Editing a nanobody against ribosomal protein bS16

The target is small ribosomal subunit protein bS16 from Candidatus Desantisbacteria.

Target sequence: MLKIRLRRVGGKNKPCYQLVLCDSRVSVRGKIIEKMGNFNPKLDPPLIGIKRERIDYWVKKGAKFSDRVESLLKKTSETTTGGLNEVAG

Starting nanobody, numbered sequentially rather than by an antibody scheme: QVQLQESGGGLVQAGGSLRLSCAASGTISFIYYEGWYRQAPGKEREFVATINFFGSTDYADSVKGRFTISRDNAKNTVYLQMNSLKPEDTAVYYCAVRARSSSDYDRYYRYWGQGTQVTVSS

Here is the predicted structure of the unmutated complex.
Amino acid sequence: MLKIRLRRVGGKNKPCYQLVLCDSRVSVRGKIIEKMGNFNPKLDPPLIGIKRERIDYWVKKGAKFSDRVESLLKKTSETTTGGLNEVAG
Amino acid sequence: QVQLQESGGGLVQAGGSLRLSCAASGTISFIYYEGWYRQAPGKEREFVATINFFGSTDYADSVKGRFTISRDNAKNTVYLQMNSLKPEDTAVYYCAVRARSSSDYDRYYRYWGQGTQVTVSS
């Protein structure tokens, strides 16, 4: 199953994440098909470089968001100042 | 688990406008797509417009420039503003969402409304 999830890329006390597409059936760490954004909870806005067209493409192909990504997207879309940043193409 | 209620249909003269509404309720964890489809008598149901979670919209060629999809996340409601209506727009309009309910861990399902009739007289 294709899944869009957060991958931690920050070190100790540096909570930085990448928004990535992976195949959860393979269960192999590091097998990332595509990177589609970054999340840094210390920033405002915390979601940076979100490739909305790529996310939409993969969801149309059957990819699912992880629970953590769904919660993050919902929380971010509910605030006016913490909205999603978009990077074209 | 997800219920959709359409409203705003009716009879209108060619060149007129209508605004359809679709309110979503029930046990909803996440909605990714919301959209409108239509079916004229004797024809297959066809795509009209969608809006995804990020606000990106897509339209059928036959309605581009005349119809606008929008949503109000606070009310879980999606709208279809239909301007410059033509007799060819006459159809039953269906709201649809692709969503995950709170009981579904890894699945998005498509949920449909009951439809609302739009009739455009010449």
């Amino acid at each position: 199953m294709l899944k869009i999830r957060l991958r931690r890329v920050g070190g100790k006390n540096k909570p930085c994440y990448q928004l990535v597409l992976c195949d959860s059936r393979v269960s192999v760490r590091g097998k990332i098909i595509e990177k589609m954004g970054n999340f840094n909870p210390k920033l405002d806005p915390p979601l940076i470089g979100i490739k909305r067209e790529r996310i939409d493409y993969w969801v149309k192909k059957g990819a699912k968001f992880s629970d953590r990504v769904e919660s993050l997207l919902k929380k971010t879309s509910e605030t006016t100042t913490g909205g999603l940043n978009e990077v074209a193409g | 688990q997800v219920q959709l209620q359409e409203s705003g249909g009716g009879l209108v003269q060619a060149g007129g406008s209508l605004r359809l509404s679709c309110a979503a309720s029930g046990t909803i964890s996440f909605i990714y797509y919301e959209g409108w489809y239509r079916q004229a008598p004797g024809k297959e149901r066809e795509f009209v417009a969608t809006i995804n979670f990020f606000g990106s919209t897509d339209y059928a060629d036959s309605v581009k420039g005349r119809f606008t999809i929008s949503r109000d996340n606070a009310k879980n409601t999606v709208y279809l503003q239909m301007n410059s209506l033509k007799p060819e727009d006459t159809a039953v309009y269906y709201c649809a969402v692709r969503a995950r309910s709170s009981s579904d861990y890894d699945r998005y399902y498509r949920y449909w409304g009951q439809g609302t009739q739009v009739t455009v007289s010449s």

All structures and binding effects here are computed estimates, and it would take experiments to confirm them.

The first mutant changed Y to L at position 108 in CDR3, where the tyrosine lay against target K64 and hydrogen bonded to target E70. It was predicted to be about as good a binder as the starting design, which remained the reference, the design to beat. Leucine kept the K64 contact but could not bond to E70. Binder Y32 picked up that partner, which may have offset the loss.

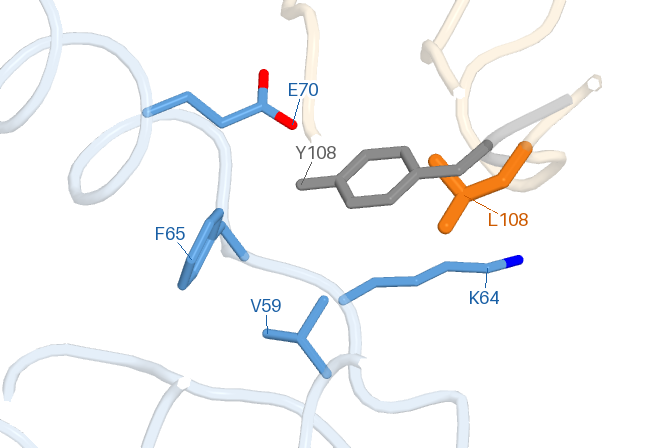
Y to L at position 108, with the old side chain in gray, the new one in orange, and target V59, K64, F65 and E70 in blue. Only one of the repeated predictions is pictured each time, with dashes for its possible hydrogen bonds; only those that persist from model to model count as bonds in the text.

The next mutant paired F to L at position 54 in CDR2 with D to Y at position 104 in CDR3. F54 sat among target I50, R52, I55, L73 and L84, while D104 had no lasting contact. The computed verdict was reduced binding, and the pair was dropped. No reliable pose emerged, and this mutant alone could not show which edit was responsible.

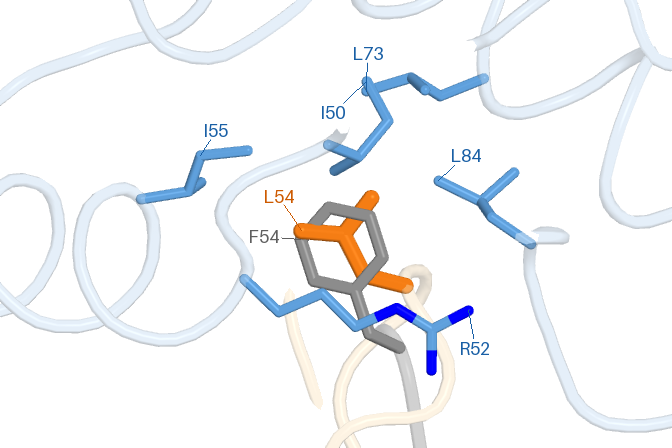
F to L at position 54, with target I50, R52, I55, L73 and L84.

Then came F to L at position 54 by itself, at the same largely hydrophobic patch. Given this edit, the model expected diminished binding, again without a trustworthy pose. The leucine was therefore enough to cause a decline. It is greasy like phenylalanine, but probably cannot cover the patch as a broad, flat ring does.

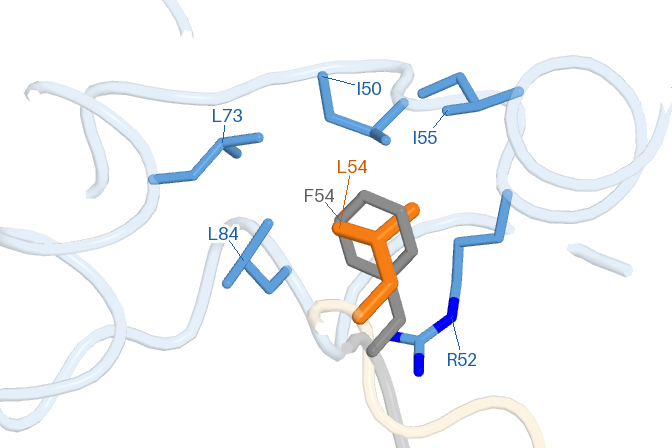
The single edit F to L at position 54, with target I50, R52, I55, L73 and L84.

In CDR1, I to E at position 28 replaced a residue with no consistent target contact. This variant was predicted to be a better binder and became the reference. The backbone of E28 hydrogen bonded to target K74, a job previously done by binder S29. Binder Y33 also gained contact with target V59, and binder R100 bonded to the backbone of target F65, while binder F54 lost touch with target L73. A negative charge near a lysine plausibly helped, although no salt bridge appeared.

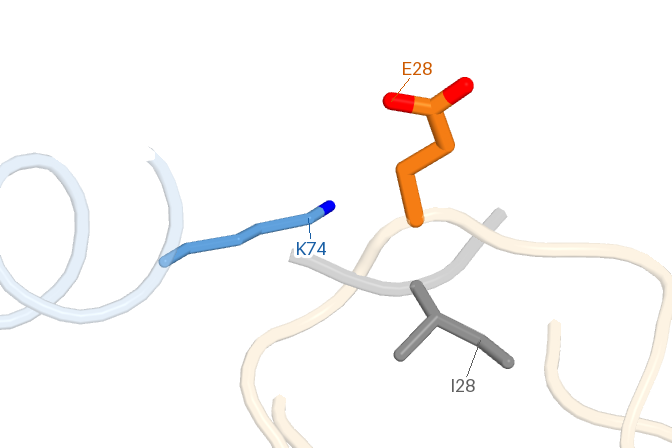
I to E at position 28 near target K74, with the old binder laid onto the new pose.

Also in CDR1, Y to I at position 32 replaced a tyrosine that hydrogen bonded to target D56 and rested against D56, V59 and F65. The predicted verdict was sharply reduced binding, so tyrosine stayed. The model could not place the mutant with confidence. A short, branched side chain likely lacks both the ring's reach and its ability to bond to an acidic residue.

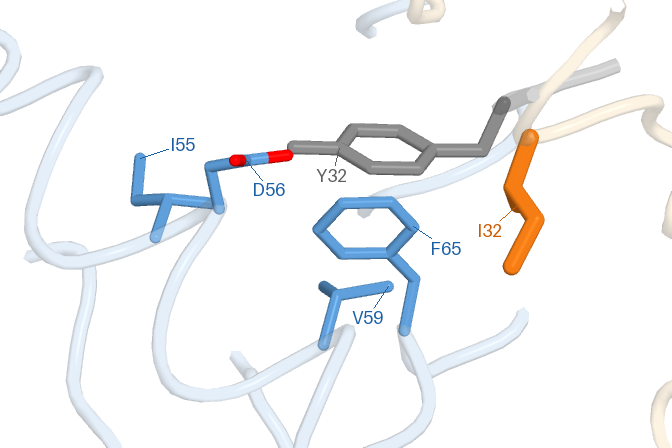
Y to I at position 32, with target I55, D56, V59 and F65.

E to D at position 28 shortened the residue whose backbone bonded to target K74. The model expected essentially unaltered binding, and the reference kept its glutamate. Aspartate preserved both the backbone bond and the charge, suggesting that the exact length of the acid mattered little.

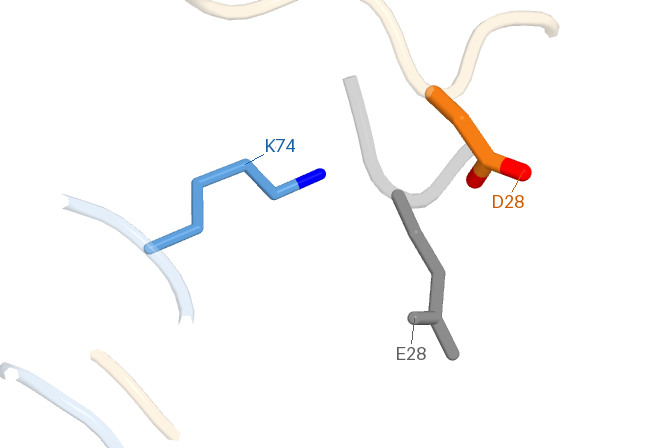
E to D at position 28, with target K74.

Y to L at position 32 returned to the tyrosine lying on target D56, V59 and F65. This mutant was predicted to bind worse than the reference and was set aside. Leucine still touched V59 and F65 but lost D56, and binder E28 and F53 let go of target K74 and L84, respectively. Hydrophobic contact apparently supplied only part of what tyrosine offered.

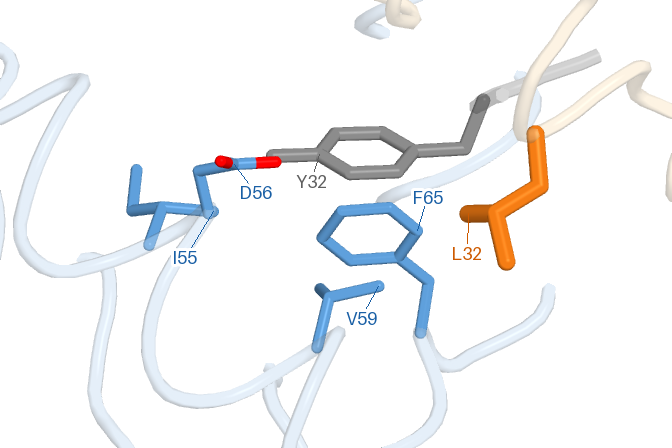
Y to L at position 32, with target I55, D56, V59 and F65.

In CDR2, F to Y at position 53 added a hydroxyl to a ring that nestled against target L73, S77 and L84. The computed verdict was a large loss of binding, and the edit was not kept. With no dependable pose the cause is uncertain, but the hydroxyl may have been crowded or left without a partner beside the leucines.

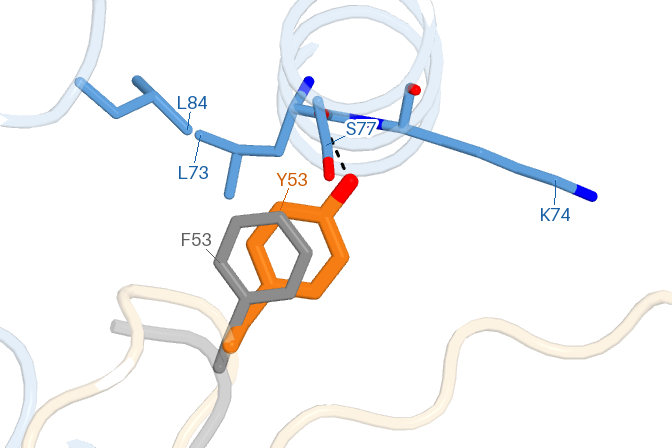
F to Y at position 53, with target L73, K74, S77 and L84.

Next door, N to S at position 52 shrank a residue that hydrogen bonded to target D56. Given this edit, binding was expected to stay about the same, and the reference stood. Serine also bonded to D56, while binder Y33 switched its bond to that residue's backbone. The asparagine amide seemed to offer nothing special.

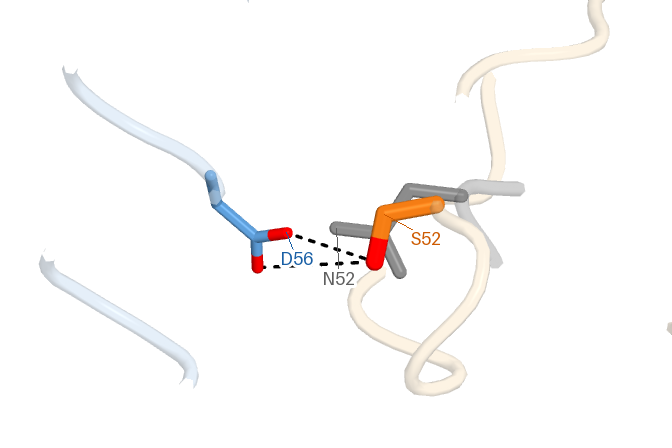
N to S at position 52, with target D56.

F to Y at position 54 altered the ring that now lay on target I50, R52 and I55. The variant was predicted to be a far worse binder than the reference and was discarded. Its placement was uncertain. Together with the leucine result, this suggested that the patch favors a ring without a polar tip.

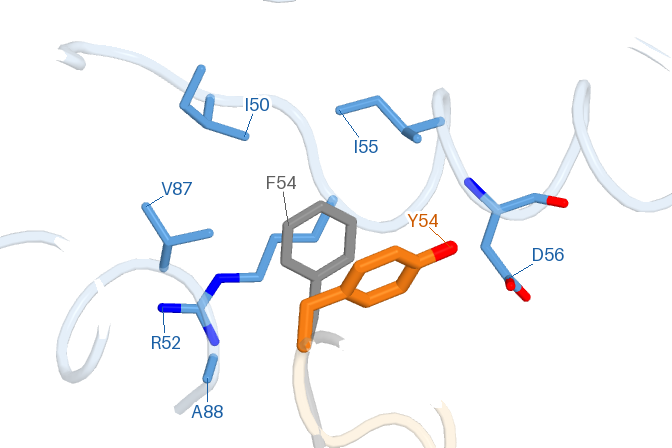
F to Y at position 54, laid onto the earlier design's pose, with target I50, R52, I55, D56, V87 and A88.

Back in CDR1, Y to L at position 33 replaced a residue that hydrogen bonded to target D56 and leaned on V59 and K60. The predicted verdict was greatly reduced binding, and the reference was unchanged. There was no convincing pose to inspect, but a purely nonpolar side chain may be a poor match for a spot flanked by charges.

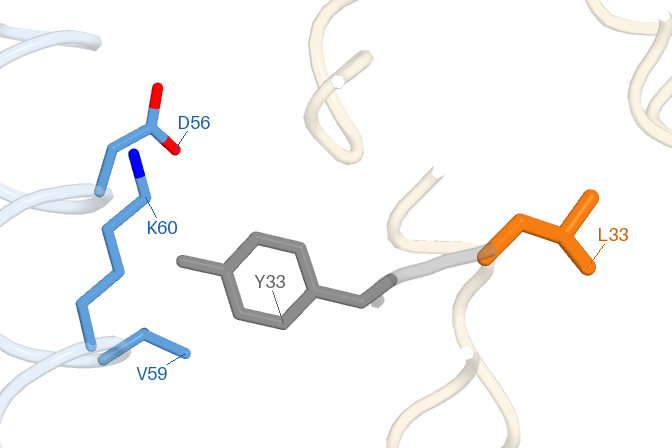
Y to L at position 33, with target D56, V59 and K60.

The following mutant combined F to I at position 30 in CDR1 with F to L at position 53. F30 touched target F65, E70, L73 and K74, and F53 touched target L73, S77 and L84. The model expected severely diminished binding, so neither edit was retained. It found no clear pose. Removing both rings around L73 probably cost hydrophobic contact, though the blame cannot be divided between them.

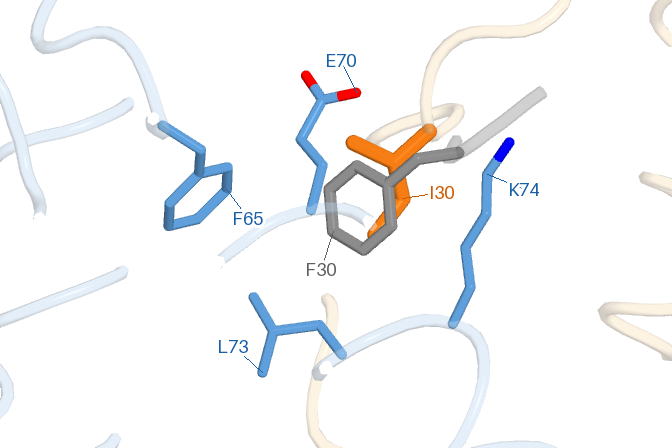
F to I at position 30, with target F65, E70, L73 and K74.

Y to H at position 33 came with Y to N at position 105 in CDR3. Y33 engaged target D56, V59 and K60, and Y105 rested on target D67. This variant was predicted to bind far worse than the reference and went no further. Both replacements were smaller and more polar, but without a reliable pose or either edit tested alone, the cause stayed open.

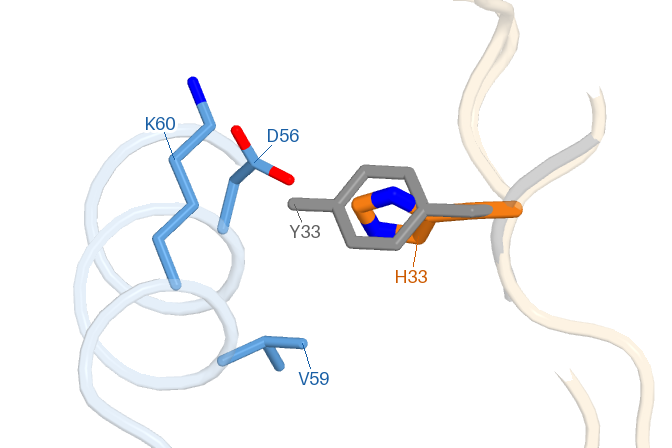
Y to H at position 33, laid onto the earlier design's pose, with target D56, V59 and K60.

Another pair was N to V at position 52 and R to K at position 110 in CDR3. N52 hydrogen bonded to target D56, while R110 made no regular contact. The computed verdict was improved binding, and both edits entered the reference. The pose shifted, with V52 sitting against target D56, V59 and K60 and K110 still making no steady contact. Binder Y32 and Y33 lost their bonds to D56, and Y32 instead touched target K64 and bonded to target E70 and the F65 backbone. Valine's snug packing is a plausible explanation, but the edits were never separated.

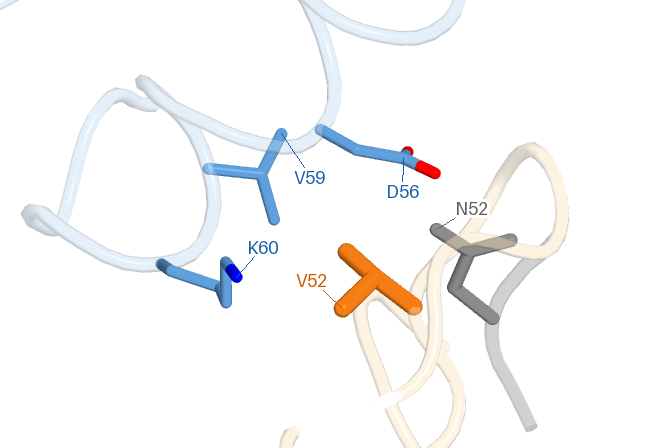
N to V at position 52, with target D56, V59 and K60.

Y to Q at position 33 replaced a tyrosine that, in the shifted pose, only grazed target V59. The model expected improved binding, and this mutant became the reference. Glutamine merely brushed target V59 and K60, but the pose moved again, bringing binder R98 against target V59 and binder R107 against target K61 and G62. With the ring no longer bonded to D56, a slimmer polar side chain may have let CDR3 settle closer. The earlier edits at this position were made while tyrosine still had that job.

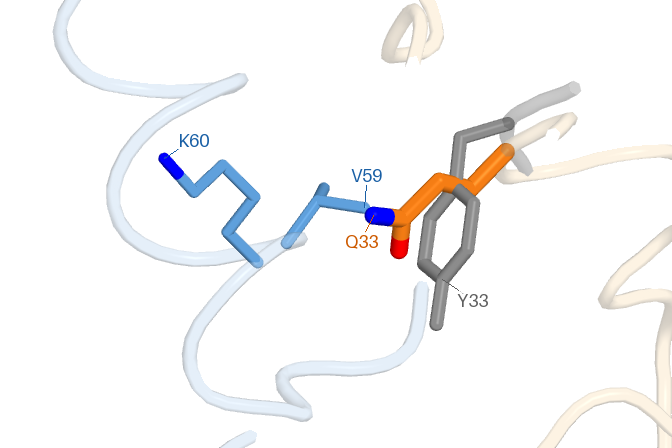
Y to Q at position 33, with target V59 and K60.

Y to M at position 32 changed the residue now touching target V59, K64 and F65 and bonding to E70 and the F65 backbone. The variant was predicted to be a worse binder than the reference and was not adopted. The pose shifted, and methionine kept only the contacts with V59 and F65. Like isoleucine and leucine, it presumably could not replace a ring that both packs and hydrogen bonds.

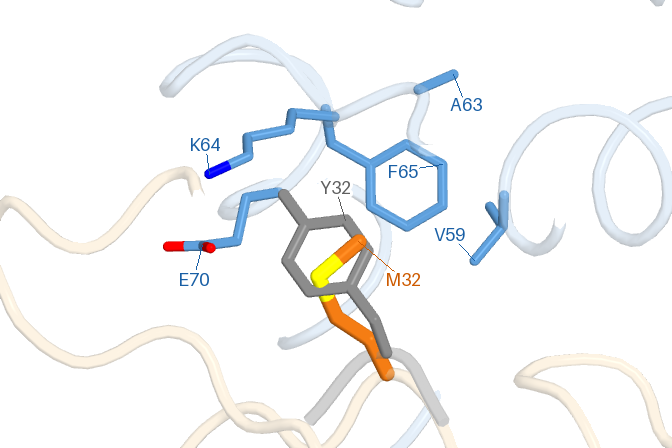
Y to M at position 32, with target V59, A63, K64, F65 and E70.

In CDR2, F to E at position 54 was combined with D to A at position 58. F54 lay against target I50, R52, I55 and D56, with a backbone bond to D56, and binder D58 formed a salt bridge with target K60. The predicted verdict was a steep drop in binding, and both edits were rejected. No credible pose was found. Putting a charge on the hydrophobic patch and removing the salt bridge could each have hurt.

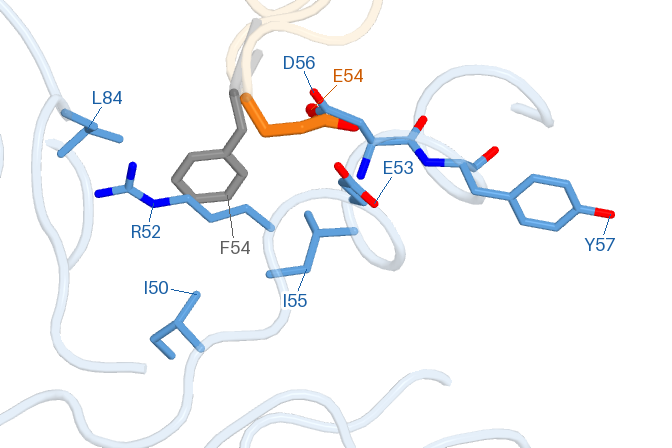
F to E at position 54, laid onto the earlier design's pose, with target I50, R52, E53, I55, D56, Y57 and L84.

The best design overall carried I to E at position 28, Y to Q at position 33, N to V at position 52 and R to K at position 110. It was predicted to bind far better than the start, with a confidently modelled interface.

Final sequence: QVQLQESGGGLVQAGGSLRLSCAASGTESFIYQEGWYRQAPGKEREFVATIVFFGSTDYADSVKGRFTISRDNAKNTVYLQMNSLKPEDTAVYYCAVRARSSSDYDRYYKYWGQGTQVTVSS

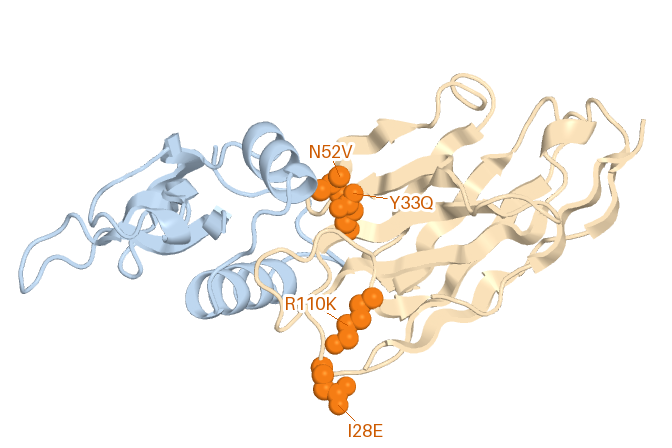
The final complex, with the target in pale blue, the binder in pale orange and side chains that differ from the start as orange spheres.

For this target, the predictions favor an aromatic core. Binder F30 and F53 cover target F65 and L73, binder F54 covers target I50, R52 and I55, and binder Y32 packs on target V59 and F65 while bonding to E70. They disfavor a hydroxyl on the ring at 53 or 54, leucine at 54, and nonaromatic hydrophobic replacements at 32. F30 was only changed alongside F53, so its own importance is less certain.

Around that core, the predictions favor an acid at binder position 28 and a compact residue at 52, with valine, tested together with K110, doing best. Glutamine was favored at 33 once that pair was in place, whereas leucine fared badly in the earlier pose. The final model also holds target D56 with hydrogen bonds from binder residues 53 to 56, mostly through their backbone. It pairs binder D58 with target K60 and binder R100 with target D67 and E70, and these complementary charges look worth keeping, though neither was tested alone.